A protein surface that mixes exposed aromatic rings with arginines and lysines poses two problems at once: a binder must cover the nonpolar patches, and it must do so without stranding the neighbouring charges away from water or a partner. The site considered here, on a DUF6883 domain-containing protein from Cytophagales, was such a surface, and the binder was an antibody Fv. All structures and binding effects described below were computed, and none was measured.

The target sequence was: MTDGEQLSNCEKAHIADVKLYRYLLNHEHPEGKSKARFYERIGYTPDQAEQLRSDLIRLACSGSVRGVQANAQGRKYAVVGPINAPNGRTYHLLSVWAVEPPNDEPRLVTAYPS

The starting antibody was: VH: QVQLQESGPGLVKPSETLSLTCTVSGGSISDDSQYWGWIRQPPGKGLEWIGSIFGGEATQYNPSLKSRVTISVDTSKNQFSLKMNSMTAADTAVYYCAREDYIYDPSEPYPGARVVQYWGQGTLVTVSS VL: QSALTQPPSVSGAPGQRVAISCTGSSANEYISNGMHWYQQLPRTAPKLLIYGRPKRPSGVPDRFSGSQSGTSASLVITGLQPEDEADYFCQSFIIFKNMHVFGTGTKVTVL

Computed backbone of the complex, before any changes:
Amino acid sequence: MTDGEQLSNCEKAHIADVKLYRYLLNHEHPEGKSKARFYERIGYTPDQAEQLRSDLIRLACSGSVRGVQANAQGRKYAVVGPINAPNGRTYHLLSVWAVEPPNDEPRLVTAYPS
Amino acid sequence: QVQLQESGPGLVKPSETLSLTCTVSGGSISDDSQYWGWIRQPPGKGLEWIGSIFGGEATQYNPSLKSRVTISVDTSKNQFSLKMNSMTAADTAVYYCAREDYIYDPSEPYPGARVVQYWGQGTLVTVSS
Amino acid sequence: QSALTQPPSVSGAPGQRVAISCTGSSANEYISNGMHWYQQLPRTAPKLLIYGRPKRPSGVPDRFSGSQSGTSASLVITGLQPEDEADYFCQSFIIFKNMHVFGTGTKVTVL
């Protein structure tokens, strides 16, 4: 994998509502609750959920691919780059995007600090 | 420079819960730019990462230990802690607290490096009846 | 489980060159963020020695160097000194498993 390469088809990157509201910002999610507490701490309150969506989608194109994992269903891409959080600070996040043919649109799997 | 010091019991009975605390000096744990972690080393053996916490909230745990490990931060005391349930003799080890840094140089073609930059002195925890 | 395999021991006389290999499975370490190396002197905590692909932190002598190719990495010590007698561990962060993995460790003996 080449560093600095942009995620292919990144302009079609999307985040499912269930991923945003039931995982990334869900303080009761068994696997995601520590991420939810982190995002809220840096300023992504419930009123800022669509700002988090926008910032992560922007990261899909502006970040650099740092890892690729292939399986029978398709590929997952690790994309690393900065976001400017509502608390005024910059964080480097690692975001994972799945591309599963025949769908070529990247779908967010998870995101956390690098 | 950042310095880390482990504190806690040196002896734990089987099935009990280990509680260790790491006191940070020369830096602030409320600086949410780093991971703070725990790593252990059984006597005469290799290193095993236990888990890490970023920003006081975002946790990552070794999957083999995840069901019995909790890492938390107390910013008022500049400390972070490890709680590990259901201790057995196999958990006897030197326990290190650590700060992990993400070293990134945008002028280079390589990705950033996530390393364990600062280590505590380590504290031996023995699990014995 | 993911593992980074190292030889259990290597030895050399003062002034000699020794090399320590670190080999991972291709699926888990192929696109990692580099291989890092730590020196652990007797009865002390580990210390970062080499990081990335590869770089040497300030204060580490230039007789320590690293290389990386594919799923393998090497730590090289030239001009071996008695104080280099220690355990050496490689480490990488496995992105898609979200975990640090340490190598099995290599004891360097200075004869």

Numbering runs sequentially along each chain and follows no antibody scheme. Antibody residues are marked heavy or light, and all others belong to the target.

In the starting model, heavy CDR1 and CDR2 gathered around a patch formed by the target's Phe38, Tyr91 and Pro113, with salt bridges to Arg37 and Arg89 at its margins. Light CDR3 lay against the target's strands, and heavy CDR3 reached Arg66 and Ser114. Each mutant was built from the best design so far and compared with it.

The first mutant changed heavy Phe54 to Val, removing a CDR2 ring that rested against Phe38, Tyr91 and Pro113. Modelled in complex with the target, it appeared to be a far weaker binder. No reliable arrangement of the complex emerged. Valine is hydrophobic but short, and it probably could not span the three target rings.

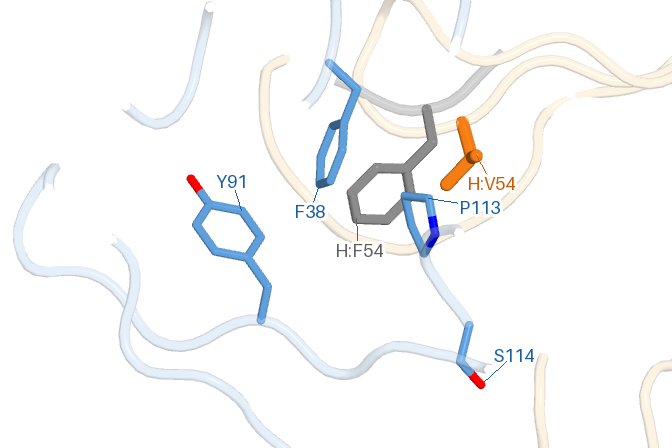
Heavy Phe54 to Val is shown beside Phe38, Tyr91 and Pro113, with the old side chain gray, the new one orange and target residues blue. Each close-up shows one of several predicted models, with close polar atoms joined by dashes; the description keeps to bonds found in a majority of the models.

Heavy Glu57 to Lys reversed the charge of a CDR2 residue that lay against Arg37 and Phe38 and formed a salt bridge with the arginine. Predicted affinity fell steeply, and the antibody could not be placed with confidence. The likely cause was repulsion between the lysine and Arg37, though this mutant alone could not separate that from loss of the salt bridge.

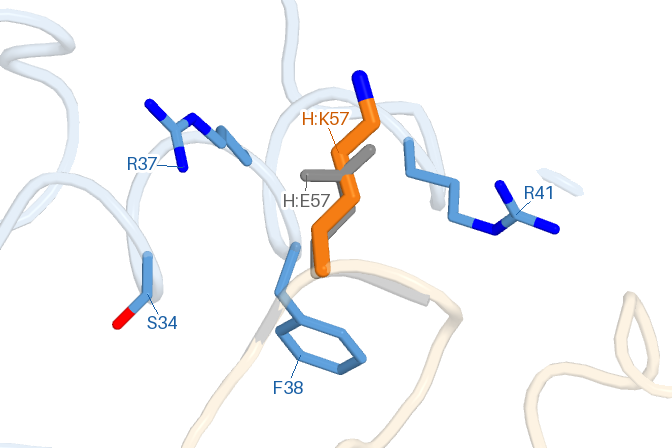
Heavy Glu57 to Lys is shown with target Ser34, Arg37, Phe38 and Arg41.

The next mutant combined heavy Asp31 to Ser with heavy Ala58 to Asp. The original aspartate, in CDR1, paired with Arg89, and the alanine, in CDR2, touched Phe38 and Pro113. With both substitutions present, the binder's hold was predicted to loosen. Heavy Ser31 made no lasting contact, while heavy Asp58 traded nonpolar packing for a hydrogen bond to Ser34. Heavy Thr59 lost its backbone bond to that serine, and heavy Phe54 parted from Tyr91. Either the missing salt bridge or a carboxylate beside the nonpolar patch could have been responsible.

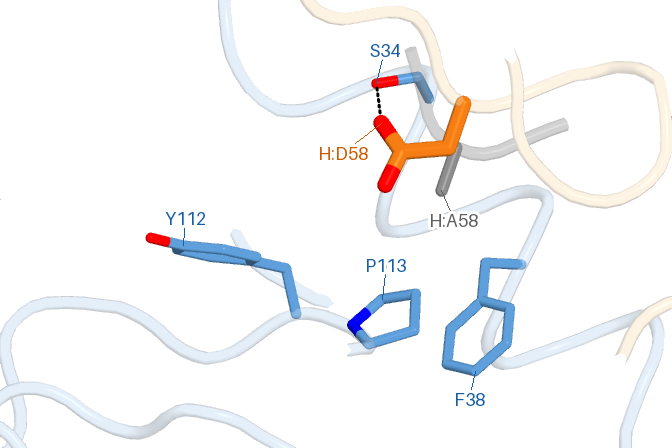
Heavy Ala58 to Asp is shown with target Ser34, Phe38, Tyr112 and Pro113.

Heavy Tyr35 to Val shortened a CDR1 side chain that lay against Pro113 and Ser114 and hydrogen-bonded to the proline's backbone. Computed affinity for the target worsened greatly, and the modelling gave no dependable complex. Valine has neither the reach nor the hydroxyl of tyrosine, so it presumably left the end of the target chain unsecured.

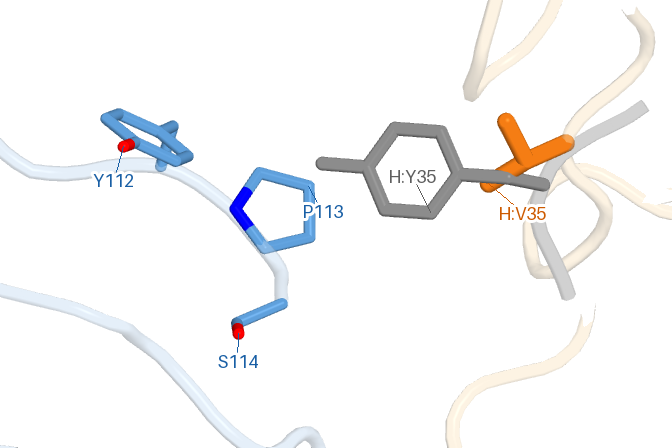
Heavy Tyr35 to Val is shown with target Tyr112, Pro113 and Ser114.

Heavy Glu57 to Thr was then paired with heavy Pro111 to Tyr. The glutamate had contacted Arg37 and Phe38, and the proline, in CDR3, had leaned on Arg66. In the modelled complex this mutant was seemingly a stronger binder, and it became the best design so far, with both substitutions carried forward. Heavy Thr57 gave up the salt bridge but nestled against Arg37, Phe38 and Arg41. Heavy Tyr111 met Asp3, and its neighbour heavy Tyr110 gained contacts with Gly63 and Ser64. Neither substitution could be credited alone. The salt bridge did appear dispensable, which suggested that the earlier lysine had suffered mainly from its positive charge.

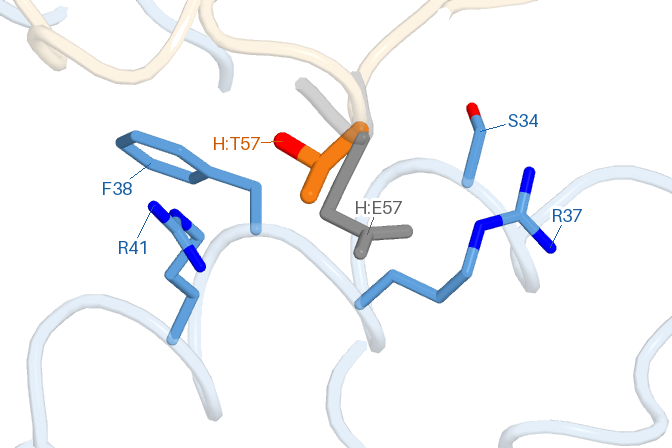
Heavy Glu57 to Thr is shown with target Ser34, Arg37, Phe38 and Arg41.

Heavy Tyr110 to Val altered the CDR3 residue that now touched Gly63 and Ser64, hydrogen-bonded to the backbone of Ser62, and used its own backbone to bond with Arg66. Predicted affinity stayed about the same, and the tyrosine was retained. Valine preserved the Ser64 contact and the bond to Arg66, although heavy Thr59 lost a hydrogen bond to Ser34. The contacts peculiar to the tyrosine therefore seemed to contribute little.

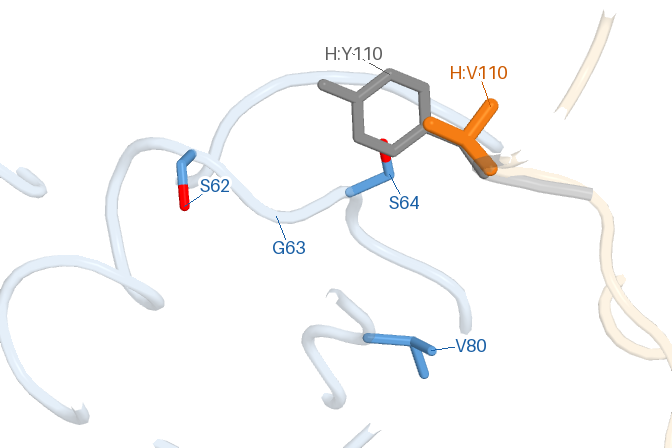
Heavy Tyr110 to Val is shown with target Ser62, Gly63, Ser64 and Val80.

Another mutant joined light Asn33 to Gln with light Ile95 to Glu. The asparagine, in CDR1, only grazed Arg66, whereas the isoleucine, in CDR3, sat against Arg66, Ala78 and Leu94. Given this pair, the hold on the target was expected to loosen greatly. Light Gln33 remained marginal. Light Glu95 lost Ala78 but gained a salt bridge to Arg66 and a backbone hydrogen bond to Tyr112, and heavy Tyr102 also bonded to Arg66. Meanwhile heavy Thr57 withdrew from Phe38 and Arg41, and heavy Tyr35 from Ser114. The new polar contacts may not have repaid the lost packing and the cost of stripping water from a carboxylate beside Leu94.

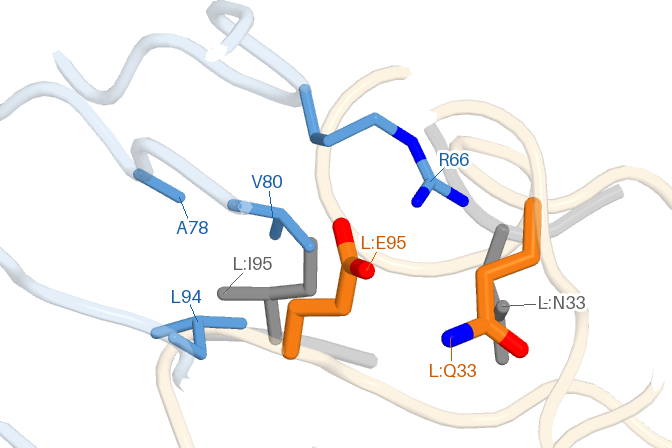
Light Ile95 to Glu and light Asn33 to Gln are shown with target Arg66, Ala78, Val80 and Leu94.

Heavy Phe54 to Tyr added a single hydroxyl to the ring seated among Phe38, Tyr91 and Pro113. Computed affinity worsened sharply, and no trustworthy binding geometry was found. Read alongside the valine mutant, this suggested a closely fitted nonpolar site, where a hydroxyl would either clash or be buried without a partner.

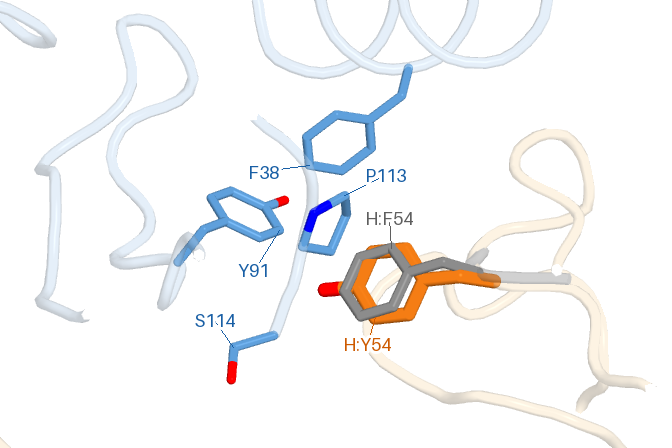
Heavy Phe54 to Tyr is shown with target Phe38, Tyr91, Pro113 and Ser114.

Heavy Thr57 to Tyr enlarged the residue lying along Arg37, Phe38 and Arg41. Modelled with the target, the mutant seemed much the same as a binder and was not adopted. The tyrosine kept those neighbours and added a backbone hydrogen bond to Arg37. However, heavy Ala58 exchanged Pro113 for Ser34, and heavy Asp32 lost its hydrogen bond to Tyr91. The position apparently had room for a ring, with gains and losses roughly cancelling.

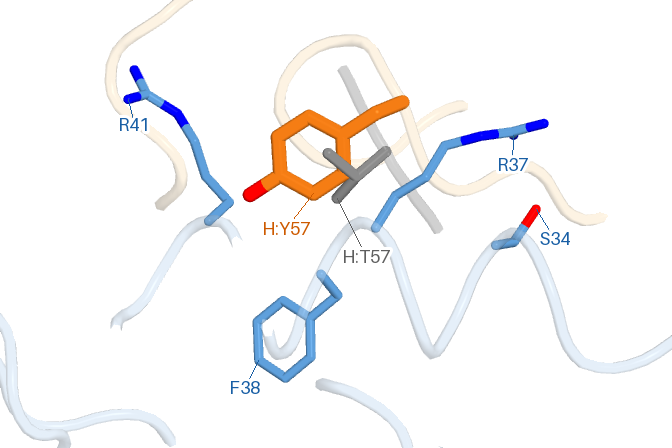
Heavy Thr57 to Tyr is shown with target Ser34, Arg37, Phe38 and Arg41.

Heavy Tyr35 to Asp came together with heavy Pro109 to Asn. The tyrosine held Pro113 and Ser114, while the CDR3 proline merely brushed His92. Predicted affinity dropped a long way, leaving no credible complex to inspect. Aspartate was probably too short to replace the tyrosine and could not donate its hydrogen bond, although removing a proline might also have made CDR3 more flexible.

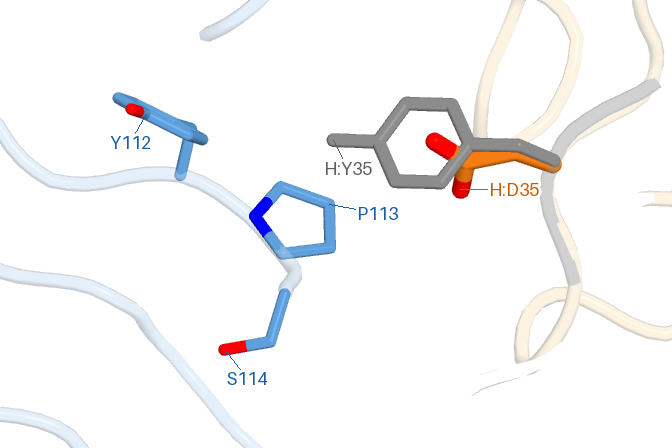
Heavy Tyr35 to Asp is overlaid on the earlier design's pose, beside target Tyr112, Pro113 and Ser114.

Heavy Asp31 to Asn was combined with heavy Thr57 to Ile. In the best design so far, the aspartate only just reached Arg89, and the threonine contacted Arg37, Phe38 and Arg41. With these substitutions, the binder's grip was predicted to slacken. Both new residues kept the contacts of their predecessors, and only heavy Ala58 lost its touch on Pro113. So small a change did not clearly explain the result.

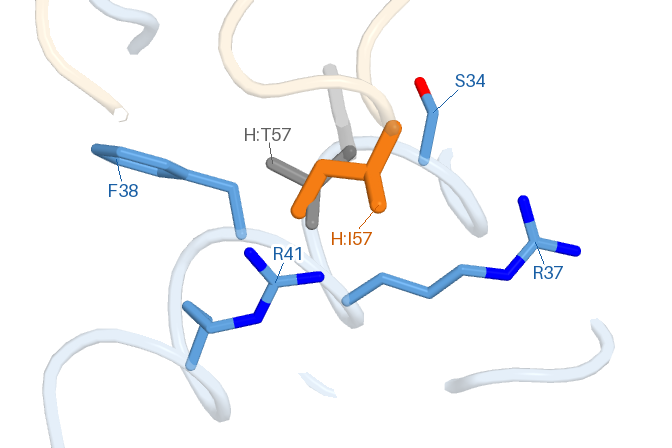
Heavy Thr57 to Ile is shown with target Ser34, Arg37, Phe38 and Arg41.

Heavy Ala58 to Lys was accompanied by light Asn28 to Leu. The alanine adjoined Phe38 and Pro113, and the CDR1 asparagine had no persistent target contact. Computed affinity worsened severely, and the antibody shifted on the target. Heavy Lys58 scarcely reached Ser34, and light Leu28 remained unengaged. Heavy Asp32 let go of Tyr91, and heavy Tyr35 no longer lay against Pro113. A positive charge plausibly suited neither the nonpolar patch nor the basic helix beside it, though an indirect effect of the leucine could not be excluded.

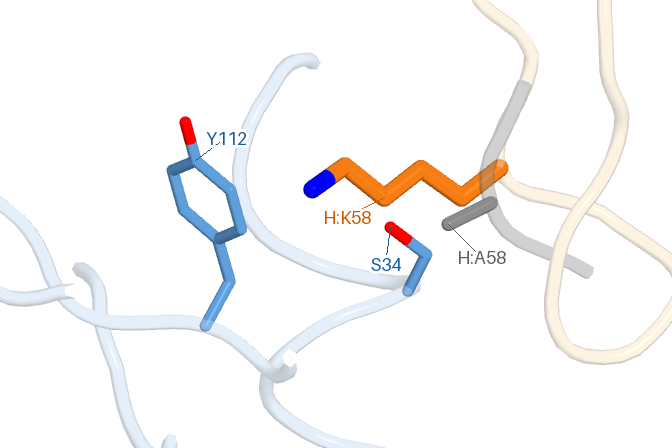
Heavy Ala58 to Lys is shown near target Ser34 and Tyr112, with the old binder superimposed on the new pose.

Heavy Tyr35 to Ile and light Asn28 to Asp changed, respectively, the partner of Pro113 and Ser114 and a residue without steady contacts. When modelled, this mutant appeared to bind far more weakly, and its position on the target was uncertain. The result echoed valine at heavy position 35, suggesting that a branched hydrocarbon could not stand in for a long hydrogen-bond donor.

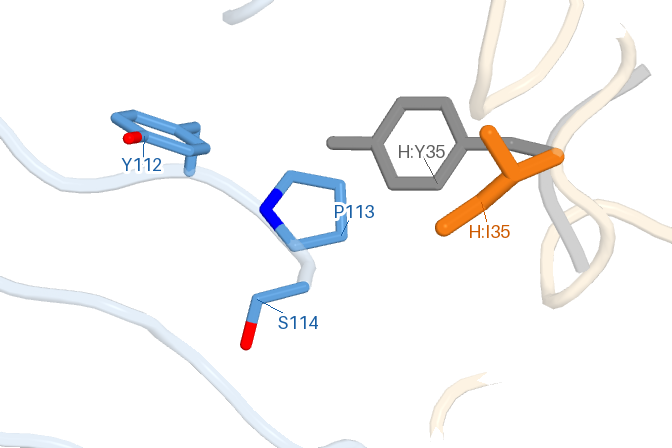
Heavy Tyr35 to Ile is shown with target Tyr112, Pro113 and Ser114.

Heavy Phe54 to Thr and light Phe96 to Leu replaced two aromatic rings at once. The first sat among Phe38, Tyr91 and Pro113, and the second, in CDR3, spread across the strand segments from Gly67 through Gln69 and Lys76 through Ala78. Predicted affinity plunged, and no convincing complex was obtained. Given the earlier mutants at heavy position 54, the threonine might have been enough to cause this, so the effect of the leucine remained unknown.

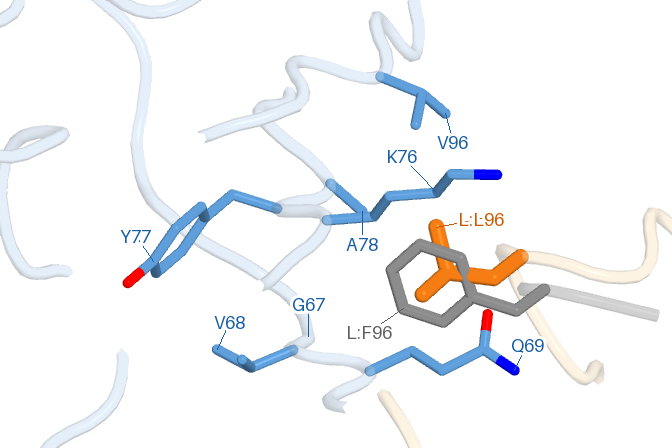
Light Phe96 to Leu is shown with target Gly67, Val68, Gln69, Lys76, Tyr77 and Ala78.

Heavy Ala58 to Tyr placed a large ring where a methyl group had touched Phe38 and Pro113. With the tyrosine present, the binder's hold was predicted to tighten greatly, and this mutant became the best design so far. The ring left Phe38 but kept Pro113 and extended to Ser34, Lys35 and Tyr112, while heavy Tyr35 lost its contact with Ser114. As the only substitution, it accounted for the gain. It probably filled space between the target's helix and its terminal strand without bringing in a charge, as aspartate and lysine had done.

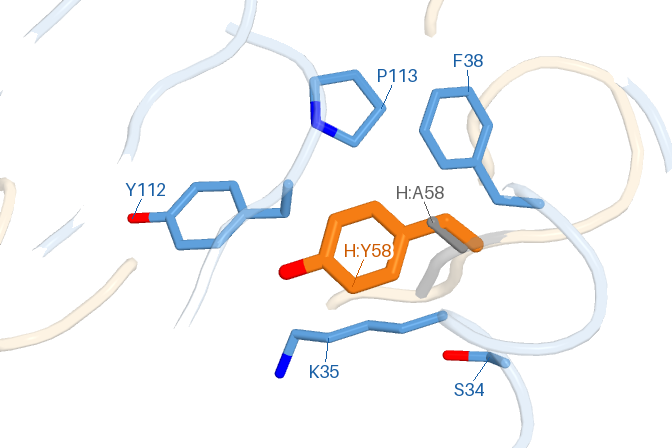
Heavy Ala58 to Tyr is shown with target Ser34, Lys35, Phe38, Tyr112 and Pro113.

Heavy Tyr35 to Arg replaced the ring that still covered Pro113 and bonded to its backbone. Computed affinity for the target worsened, and the tyrosine stayed. Arginine hydrogen-bonded to the backbones of Pro113 and Ser114 but did not reproduce the packing. Heavy Asp32 gained contact with Arg41 and heavy Tyr110 bonded to the Ser62 backbone, while heavy Thr59 lost its backbone bond to Ser34. A long donor seemed to do part of the tyrosine's job, although the shorter replacements had been tested without heavy Tyr58 and were not strictly comparable.

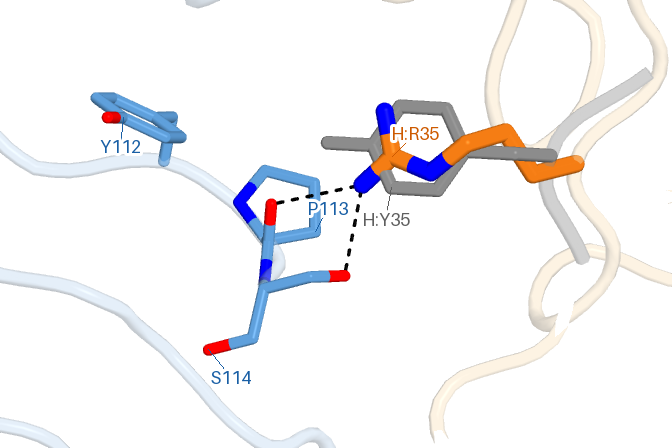
Heavy Tyr35 to Arg is shown with target Tyr112, Pro113 and Ser114.

The best design overall carried heavy Glu57 to Thr, heavy Ala58 to Tyr and heavy Pro111 to Tyr. Its interface was modelled with confidence, and it was predicted to bind far more strongly than the starting antibody.

Its sequence was: VH: QVQLQESGPGLVKPSETLSLTCTVSGGSISDDSQYWGWIRQPPGKGLEWIGSIFGGTYTQYNPSLKSRVTISVDTSKNQFSLKMNSMTAADTAVYYCAREDYIYDPSEPYYGARVVQYWGQGTLVTVSS VL: QSALTQPPSVSGAPGQRVAISCTGSSANEYISNGMHWYQQLPRTAPKLLIYGRPKRPSGVPDRFSGSQSGTSASLVITGLQPEDEADYFCQSFIIFKNMHVFGTGTKVTVL

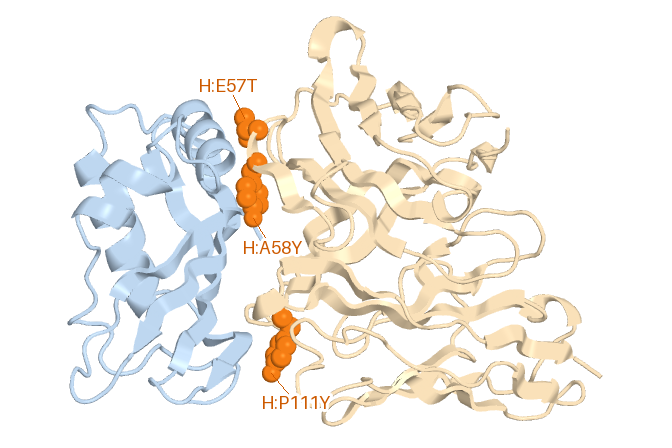
The final complex is shown with the target pale blue, the binder pale orange and the side chains that differ from the start as orange spheres.

Taken together, the predictions favored a cluster of aromatic side chains around the target's Pro113. Heavy position 54 preferred phenylalanine, which also met Phe38 and Tyr91. Heavy position 35 preferred tyrosine, which supplied both packing and a hydrogen bond to the target backbone, and tyrosine at heavy position 58 bridged from Ser34 and Lys35 to Tyr112. Heavy position 57 accepted the neutral, hydroxyl-bearing threonine or tyrosine, and heavy position 110 tolerated valine. Heavy Tyr111 was never tested alone and made no steady contact in the final model.

Around this core, the favored design retained heavy Asp31 and heavy Asp32 opposite Arg89, light Arg53 opposite Asp3, and the hydrophobic light Ile95 and light Phe96 on the target's strands, although their separate contributions were not established. The predictions argued against shortening heavy Tyr35, shrinking or hydroxylating heavy Phe54, and placing lysine at heavy position 57. Less directly, paired substitutions warned against charge at heavy position 58 or light position 95, where even a new hydrogen bond or salt bridge seemed a poor exchange for nonpolar packing.